Peptide deformylase, the bacterial enzyme that removes the formyl group from new proteins, posed a problem of mixed chemistry. The site combined nonpolar side chains, small hydroxyls, exposed backbone and charges of both signs. A binder had to cover greasy surface without leaving buried polar groups unpaired.

Target sequence: MPKNHICLYPDEVLKIRAGEIGNIDLEIIDLAEDMKNIMYTAPGVGLAAPQVGFSRRLILVDPTANKEPGNLTTLINPVIIEQEGSDTDSEMCLSVPEVSVDVPRAERIVVQGVTLEGKEIRIEAEGFLARIFQHEIDHLDGKVILDYASHLKRSIYLKKRKKGKL

Starting minibinder: MRPLLRVRGGERDLDRELDRLLRNIRSEEIRRAFERAARRALRELLREGRRNEEKEVEVPLRVRDEDGNEREVVSSFYIEVDDDDD

Predicted complex (target, then binder):
């Protein structure tokens, strides 16, 4: 059962490789629905299952952040099969609050995965949409945006986190 | 991933960032609500001299649910003013 809140760096679930989903059962369907509600309440344009405490390869992407219906993509076992170009831009992550990090991403990608209905699909994404997919797929591989930050920026962030908890 | 507007060059740059963020939004009412909130926030940040800090901006909206009922929600985005980084 997914958590009611978002896991925060440096939680261990965010640092490990998420497991593949072999069966789309009620647990996975409930997880996707819970993730949708969490992402839209935050709000976010993307969310990965590790961020809600589930080490599974499931992501949600909606570049409109629920401002318009019909833009949500739910993707199981996503894999980038093509990528072109490079663009560096600033990102913020729901699991790494109060910091933005410049992250290089491919400008265009093709992502392959499985829908909740079990259909294999391919998605061509570019620009902002491509960035969201790459951000969320990083989470499935145990990577967060702080991994792209300088050692100094990461160290300063961690000190602020510890200080705030004391 | 959170929605973020990173502004380097004042209001012209803001227009480019808004277009990127709002590209998939077809409702003019929603687009204008975000534009008003973003311009107000930018002017406040410039007036205060705040740079390289993300600020959350709340945007009250009226949206239609799947049943066609209108309801009010509060959306948000982050904005950061950045002149001479890198």
């Amino acid at each position: 059962m997914p958590k009611n809140h978002i896991c925060l760096y440096p939680d261990e679930v965010l640092k490990i490789r998420a497991g593949e989903i072999g069966n789309i059962d009620l647990e996975i369907i409930d997880l996707a629905e819970d993730m949708k509600n969490i992402m839209y309440t935050a709000p976010g344009v993307g969310l990965a299952a590790p961020q809600v405490g589930f080490s599974r390869r499931l992501i949600l992407v909606d570049p409109t952040a629920n401002k318009e219906p019909g833009n949500l993509t739910t993707l199981i076992n996503p894999v980038i099969i093509e990528q072109e170009g490079s663009d560096t831009d600033s990102e913020m992550c729901l699991s790494v609050p109060e910091v933005s990090v410049d992250v290089p991403r491919a400008e265009r990608i093709v992502v392959q995965g499985v829908t909740l209905e079990g259909k294999e699909i391919r998605i061509e994404a570019e620009g902002f949409l491509a960035r969201i997919f790459q951000h969320e797929i990083d989470h499935l591989d145990g990577k967060v945006i702080l991994d792209y930050a300088s050692h100094l920026k990461r160290s300063i962030y961690l000190k602020k986190r510890k200080k705030g908890k004391l | 991933m959170r929605p973020l507007l990173r502004v380097r060059g004042g209001e012209r740059d803001l227009d480019r960032e808004l277009d990127r963020l709002l590209r998939n939004i077809r409702s003019e009412e929603i687009r204008r609500a975000f534009e008003r909130a973003a311009r107000r926030a930018l002017r406040e940040l410039l007036r205060e001299g705040r740079r390289n800090e993300e600020k959350e901006v709340e945007v009250p909206l009226r949206v239609r649910d799947e049943d066609g009922n209108e309801r009010e929600v509060v959306s948000s985005f982050y904005i950061e003013v950045d002149d001479d980084d890198d």

Each design added mutations to the best binder so far, called the baseline. All structures and binding effects were computed rather than measured, and may be mistaken.

## Design 1: positions 1 and 34

M1Q/F34L appeared detrimental to predicted binding. The binder's Met1 had lain among target Val45, Glu91, Phe128, Arg131, Ile132 and His135, while its backbone hydrogen-bonded to Val45, Gly46 and Glu136. Binder Phe34 had rested against target Lys67. The variant could not be placed reliably. A polar amide may have suited methionine's partly greasy pocket poorly, though the smaller residue at 34 could also have mattered.

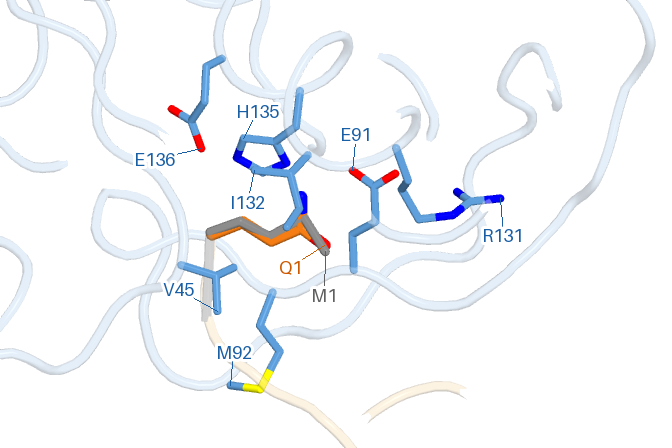
M1Q near target Val45, Ile132 and His135, with the old side chain gray, the new one orange and target residues blue. Dashes in these pictures mark polar contacts in a single prediction; the text follows the consensus of the predictions, so the two can differ.

## Design 2: position 26

Carrying R26N, the complex was predicted to be less stable than the baseline. The binder's loop residue Arg26 had leaned on target Glu68 and hydrogen-bonded to it through the backbone. No dependable pose emerged with asparagine. Being short and neutral, it perhaps offered that acidic neighbor less than arginine had.

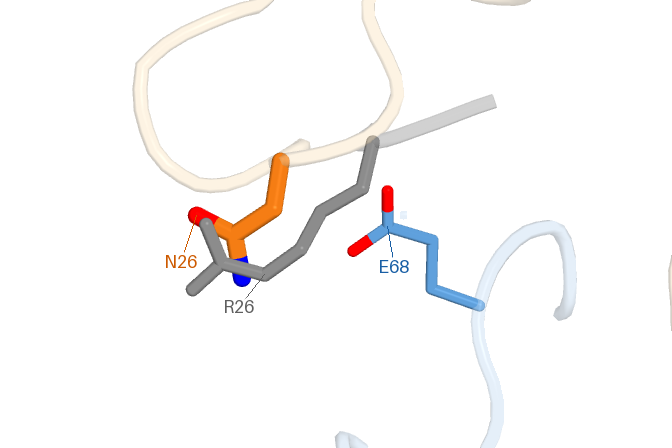
R26N beside target Glu68.

## Design 3: positions 1 and 6

The change was M1D/R6K, and the binder's predicted hold became far looser. With the pose uncertain, only the old contacts offered clues. Aspartate would have brought a charge into binder Met1's pocket, near target Glu91 and Glu136. Lysine kept the charge of binder Arg6, but perhaps not the geometry of its salt bridge to target Asp102.

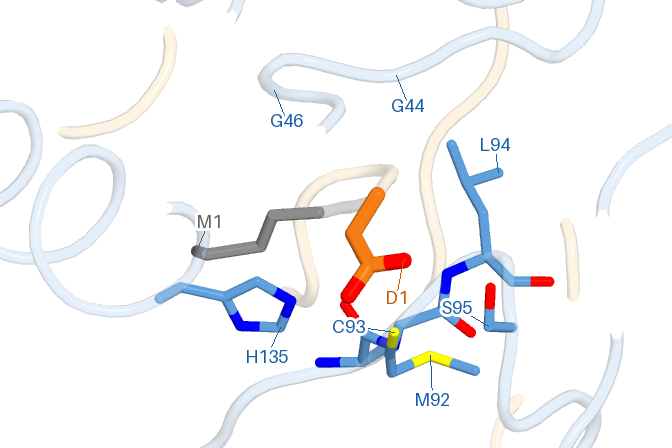
M1D laid onto the earlier design's pose, near target Gly46, Cys93 and His135.

## Design 4: position 80

E80R appeared beneficial to binding in the prediction. On the binder's third strand, Glu80 had hydrogen-bonded to target Ser100, whereas arginine reached both Ser100 and Ser90. Its long, hydrogen-donating side chain plausibly suited these hydroxyls and their acidic surroundings. Elsewhere, binder Arg6 stopped packing against target Ser90, and an unfavorable approach between binder Glu17 and target Asp89 disappeared. This design became the baseline.

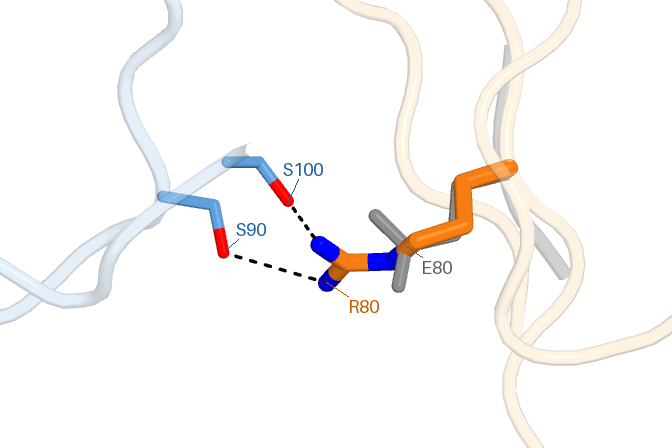
E80R with target Ser90 and Ser100.

## Design 5: positions 2, 4 and 17

With R2Y/L4F/E17K, the modelled complex looked more stable than the baseline. Binder Tyr2 gave up arginine's hydrogen bond to the backbone of target Ala42, but kept the backbone pairing with Met92 and added Cys93 to its packing against Met92 and Leu94. On the first strand, binder Phe4 covered target Glu91 and Ser100 as well as leucine's partners, Ser90 and Met92.

Neither residue at binder position 17 made lasting contact, and binder Leu21 newly met target Phe128. Broader coverage by the rings was a plausible explanation, although no mutation was tested alone. All three were carried forward.

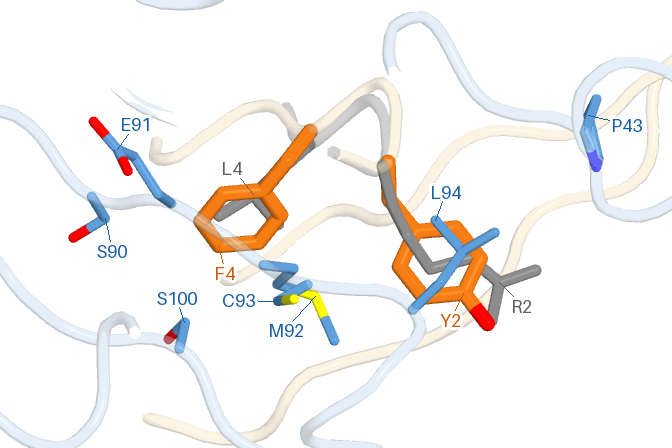
R2Y and L4F near target Ser90, Met92, Cys93 and Leu94.

## Design 6: positions 3 and 30

The change was P3E/I30V, and the predicted grip on the target tightened. Binder Pro3 had packed against target Val45. Glutamate kept that contact, reached Ala65 and formed a salt bridge with Lys67. In the binder's second helix, Val30 settled against that lysine, which Ile30 had only grazed, while binder Ser75 lost its hydrogen bond to it. Charge pairing at the lysine's tip and packing along its stem may both have helped. The pair joined the baseline.

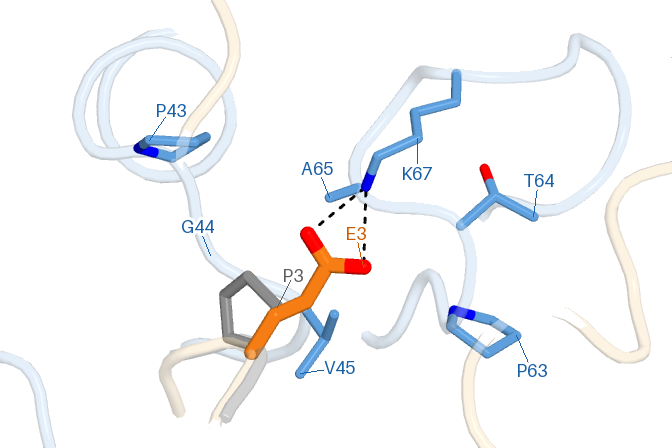
P3E near target Val45, Ala65 and Lys67.

## Design 7: positions 4 and 61

F4N/L61Y was predicted to harm binding. Binder Asn4 hydrogen-bonded to target Ser90 and still touched Met92, but left Glu91 and Ser100. On the second strand, binder Tyr61 merely brushed target Asn66 and Lys67, where leucine had packed against the lysine. Binder Glu54 also lost contact with target Val99. New polar links, including a salt bridge from binder Arg26 to target Glu68, apparently did not repay the lost packing.

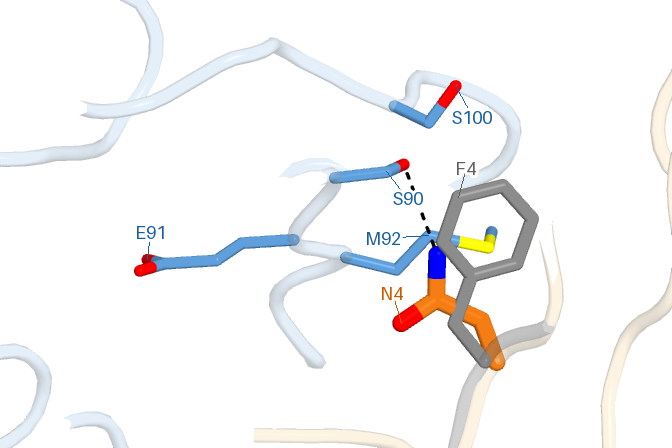
F4N with target Ser90, Glu91, Met92 and Ser100.

## Design 8: positions 1 and 63

Carrying M1Q/V63M, the computed complex appeared far less stable than the baseline. Binder Val63 had rested on target Lys67 from the second strand, but its replacement's contacts could not be read because the binder found no convincing placement. Glutamine at position 1 had now accompanied a decline with two different partners, pointing suspicion at the loss of the methionine.

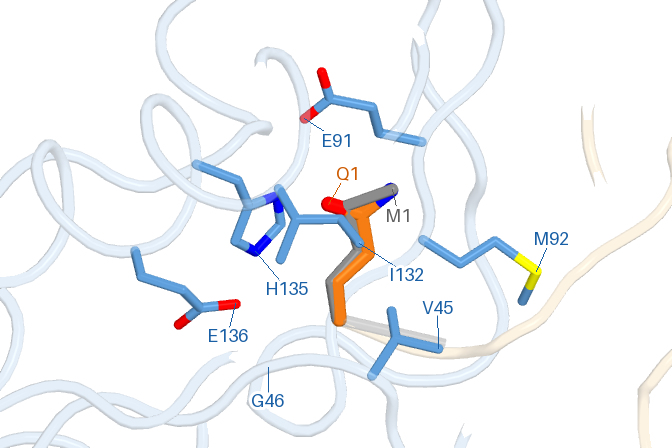
M1Q near target Val45, Ile132, His135 and Glu136.

## Design 9: positions 24, 54 and 61

The mutations were N24Q/E54V/L61W, and the predicted hold was much weaker. The binder's loop residue Glu54 had packed against target Met92, Val99 and Ser100, hydrogen-bonding to the serine's side chain and backbone. Valine retained only Met92. Binder Gln24 and Trp61 kept their predecessors' contacts with target Pro63 and Lys67, respectively, although binder Val63 left Lys67 and Arg20 lost a salt bridge to target Asp89. Valine's short reach was one likely contributor.

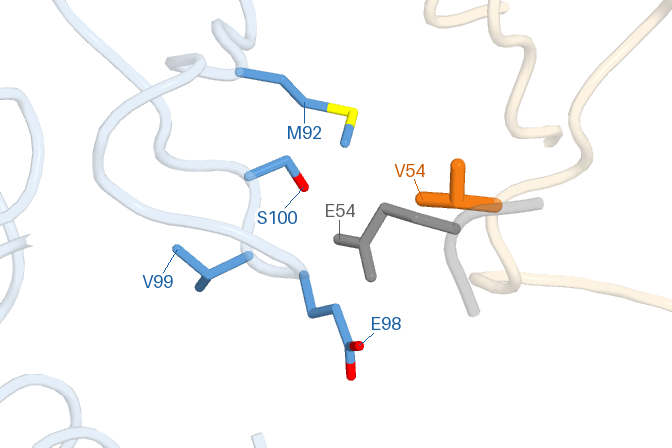
E54V near target Met92, Val99 and Ser100.

## Design 10: positions 1 and 63

M1R/V63I appeared strongly detrimental to predicted binding. No trustworthy pose remained. Isoleucine added only a carbon to binder Val63, beside target Lys67, whereas arginine put a bulky cation in place of the enclosed binder Met1, near target Arg131. The latter seemed the likelier cause, though it was not isolated.

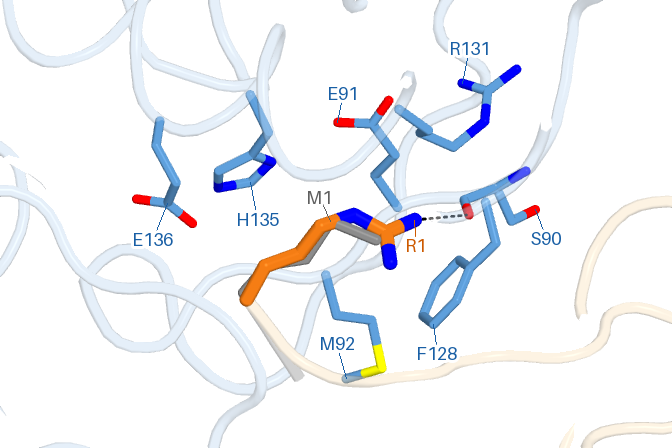
M1R near target Phe128, Arg131, His135 and Glu136.

## Design 11: positions 3, 54 and 64

With E3M/E54G/R64A, the complex was predicted to be much less stable than the baseline. Binder Met3 kept target Val45 but lost Ala65 and the Lys67 salt bridge. Binder Gly54 had no side chain to cover the patch around target Val99, and Ala64 gave up arginine's faint touch on target Pro69. Binder Ser75 regained its hydrogen bond to target Lys67, apparently too little to offset these losses.

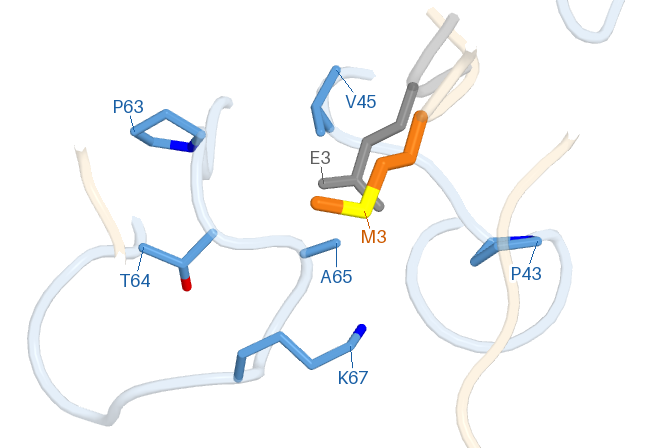
E3M near target Val45, Ala65 and Lys67.

## Design 12: positions 4 and 75

The change was F4E/S75A, and the modelled hold loosened greatly. Binder Glu4 retained only target Met92 from the ring's footprint, while Ala75, on the third strand, lost serine's marginal contacts with target Pro43 and Lys67. The pose shifted, pulling binder Glu3 from target Val45 and Lys67 and bringing binder Glu54 near the like-charged target Glu98. A carboxylate was probably a poor substitute for a ring beside target Glu91.

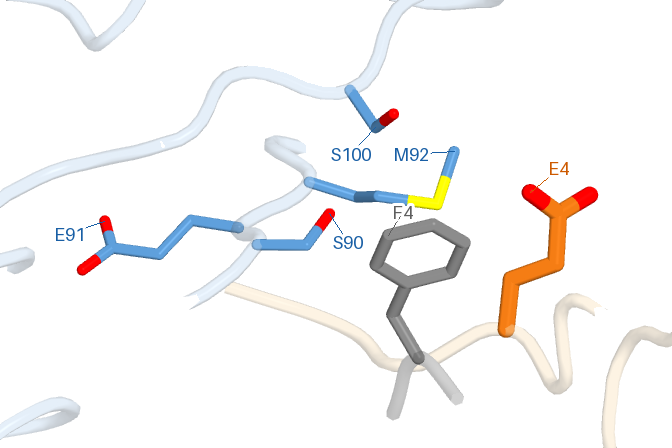
F4E with target Ser90, Glu91, Met92 and Ser100.

## Design 13: positions 54 and 76

E54I/S76T appeared inconsequential for predicted binding, and the baseline stood. Binder Ile54 lost the hydrogen bonds to target Ser100 but, unlike valine, still reached both Met92 and Val99. Binder Thr76 packed against target Pro43, which serine had only skimmed. Either those hydrogen bonds were dispensable when the packing survived, or threonine compensated for them.

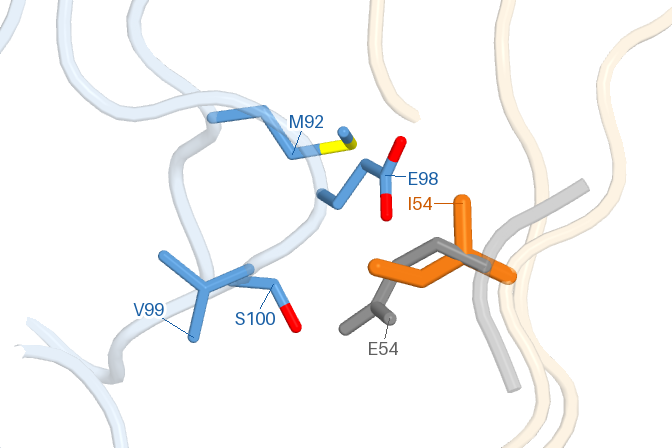
E54I near target Met92, Val99 and Ser100.

## Design 14: positions 4, 54 and 75

Carrying F4I/E54D/S75A, the complex looked far less stable than the baseline in the prediction. Its pose was too uncertain to yield contacts. Binder Ile4 lacked the ring that had spanned target Ser90 to Ser100, Asp54 kept glutamate's charge with less reach toward target Val99, and Ala75 lacked a hydroxyl. Shrinking both residues that flanked target Met92 may have been costly.

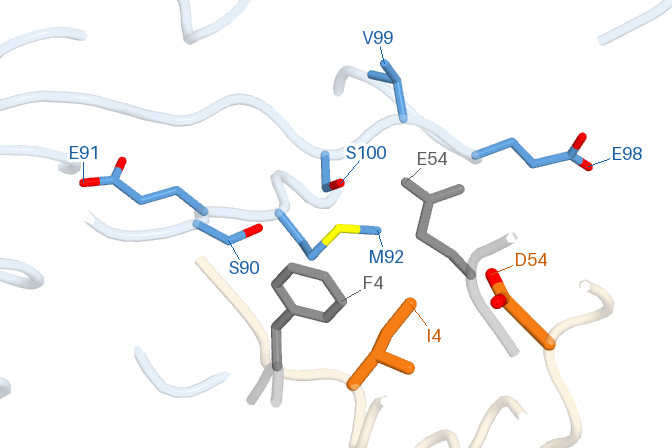
F4I and E54D near target Ser90, Met92, Val99 and Ser100.

## Design 15: positions 25 and 75

The mutations were I25L/S75A, and the predicted grip was looser. In its loop, binder Leu25 kept isoleucine's contacts with target Thr64 and Lys67 and added Glu68. Binder Ala75 still grazed target Lys67 but no longer Pro43. These small differences did not explain the decline.

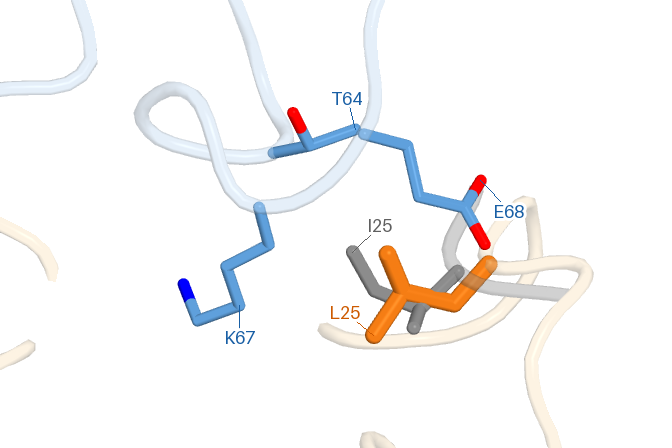
I25L with target Thr64, Lys67 and Glu68.

## Design 16: positions 4, 71 and 80

F4M/R71Y/R80Q was predicted to be very damaging to binding. Binder Met4, although nonpolar, touched only target Met92. Binder Gln80 kept the hydrogen bond to target Ser100 but lacked arginine's charge, and Tyr71, on the third strand, lost a glancing contact with target Asn66. Binder Arg6 also lost its hydrogen bond to target Ser90. The narrower footprint at position 4 suggested that shape mattered as well as greasiness, though the lost charges may have contributed.

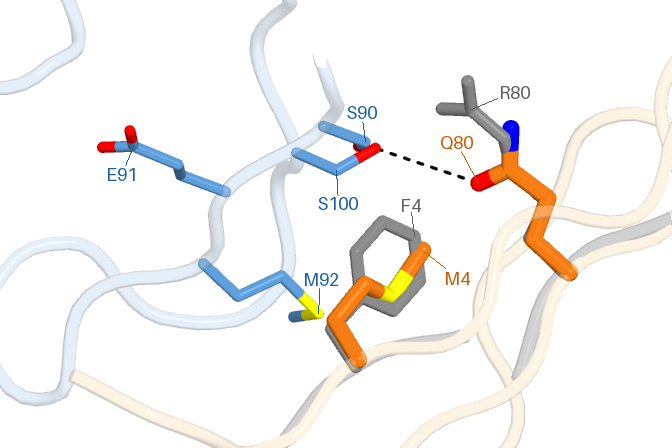
F4M and R80Q near target Ser90, Met92 and Ser100.

## Design 17: positions 21 and 24

With L21M/N24A, the computed complex appeared more stable than the baseline. In the binder's first helix, Met21 packed against target Phe128 as leucine had. In the following loop, Ala24 took over asparagine's contact with target Pro63. The unchanged partners left the gain unexplained, although a flexible thioether and a small methyl might have fitted these nonpolar rings better. Both mutations were kept.

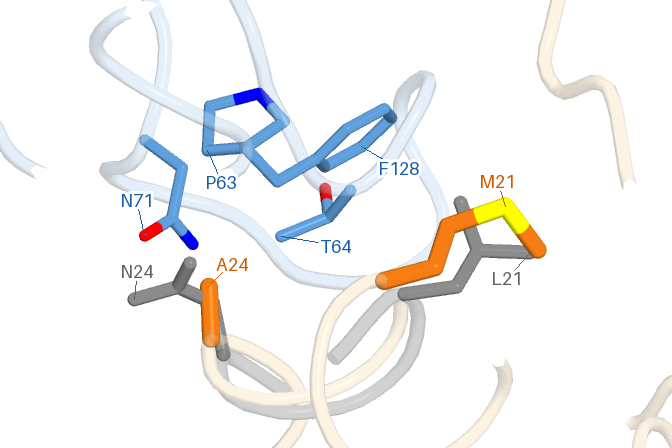
L21M and N24A near target Phe128 and Pro63.

## The resulting binder

Design 17 was the best overall, carrying R2Y/P3E/L4F/E17K/L21M/N24A/I30V/E80R. It was predicted to bind far better than the starting binder, with a confidently modelled interface.

Final sequence: MYEFLRVRGGERDLDRKLDRMLRAIRSEEVRRAFERAARRALRELLREGRRNEEKEVEVPLRVRDEDGNEREVVSSFYIRVDDDDD

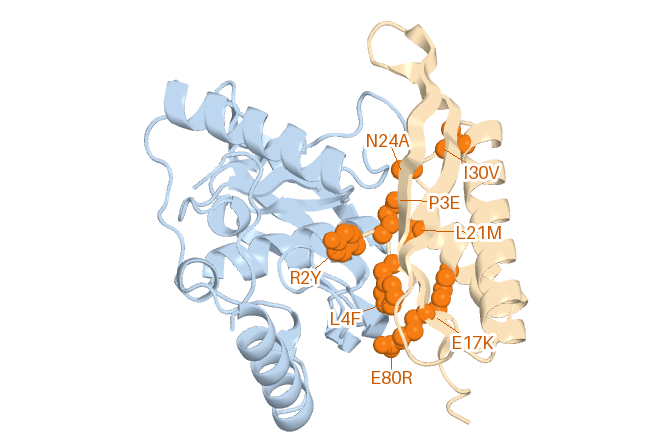
The whole final complex, with the target pale blue, the binder pale orange and side chains that differ from the start as orange spheres.

## What this target wanted

The predictions favored an interface built on the binder's first four residues. Met1 filled the pocket by target Val45, Phe128, Ile132 and His135, and every design with a polar or charged replacement lost its pose. Aromatic residues at binder positions 2 and 4 spread over target Met92 and its neighbors, while Glu3 paired with target Lys67.

Around this core, the predictions favored arginine at binder position 80 near target Ser100, and at 26 beside target Glu68. Binder position 54 did best with enough reach to cover target Met92 and Val99, which glutamate and isoleucine both supplied. Nonpolar binder residues at 25, 30, 34, 61 and 63 lay against target Lys67, while Met21 and Ala24 met target Phe128 and Pro63.

The predictions argued against replacing Met1 with polar residues, giving up the ring at 4, or using valine, aspartate or glycine at 54. Aromatics at 61 and alanine at 75 also appeared only in poorer designs. Because only R26N and E80R were tested alone, the other preferences remained inferences from combinations.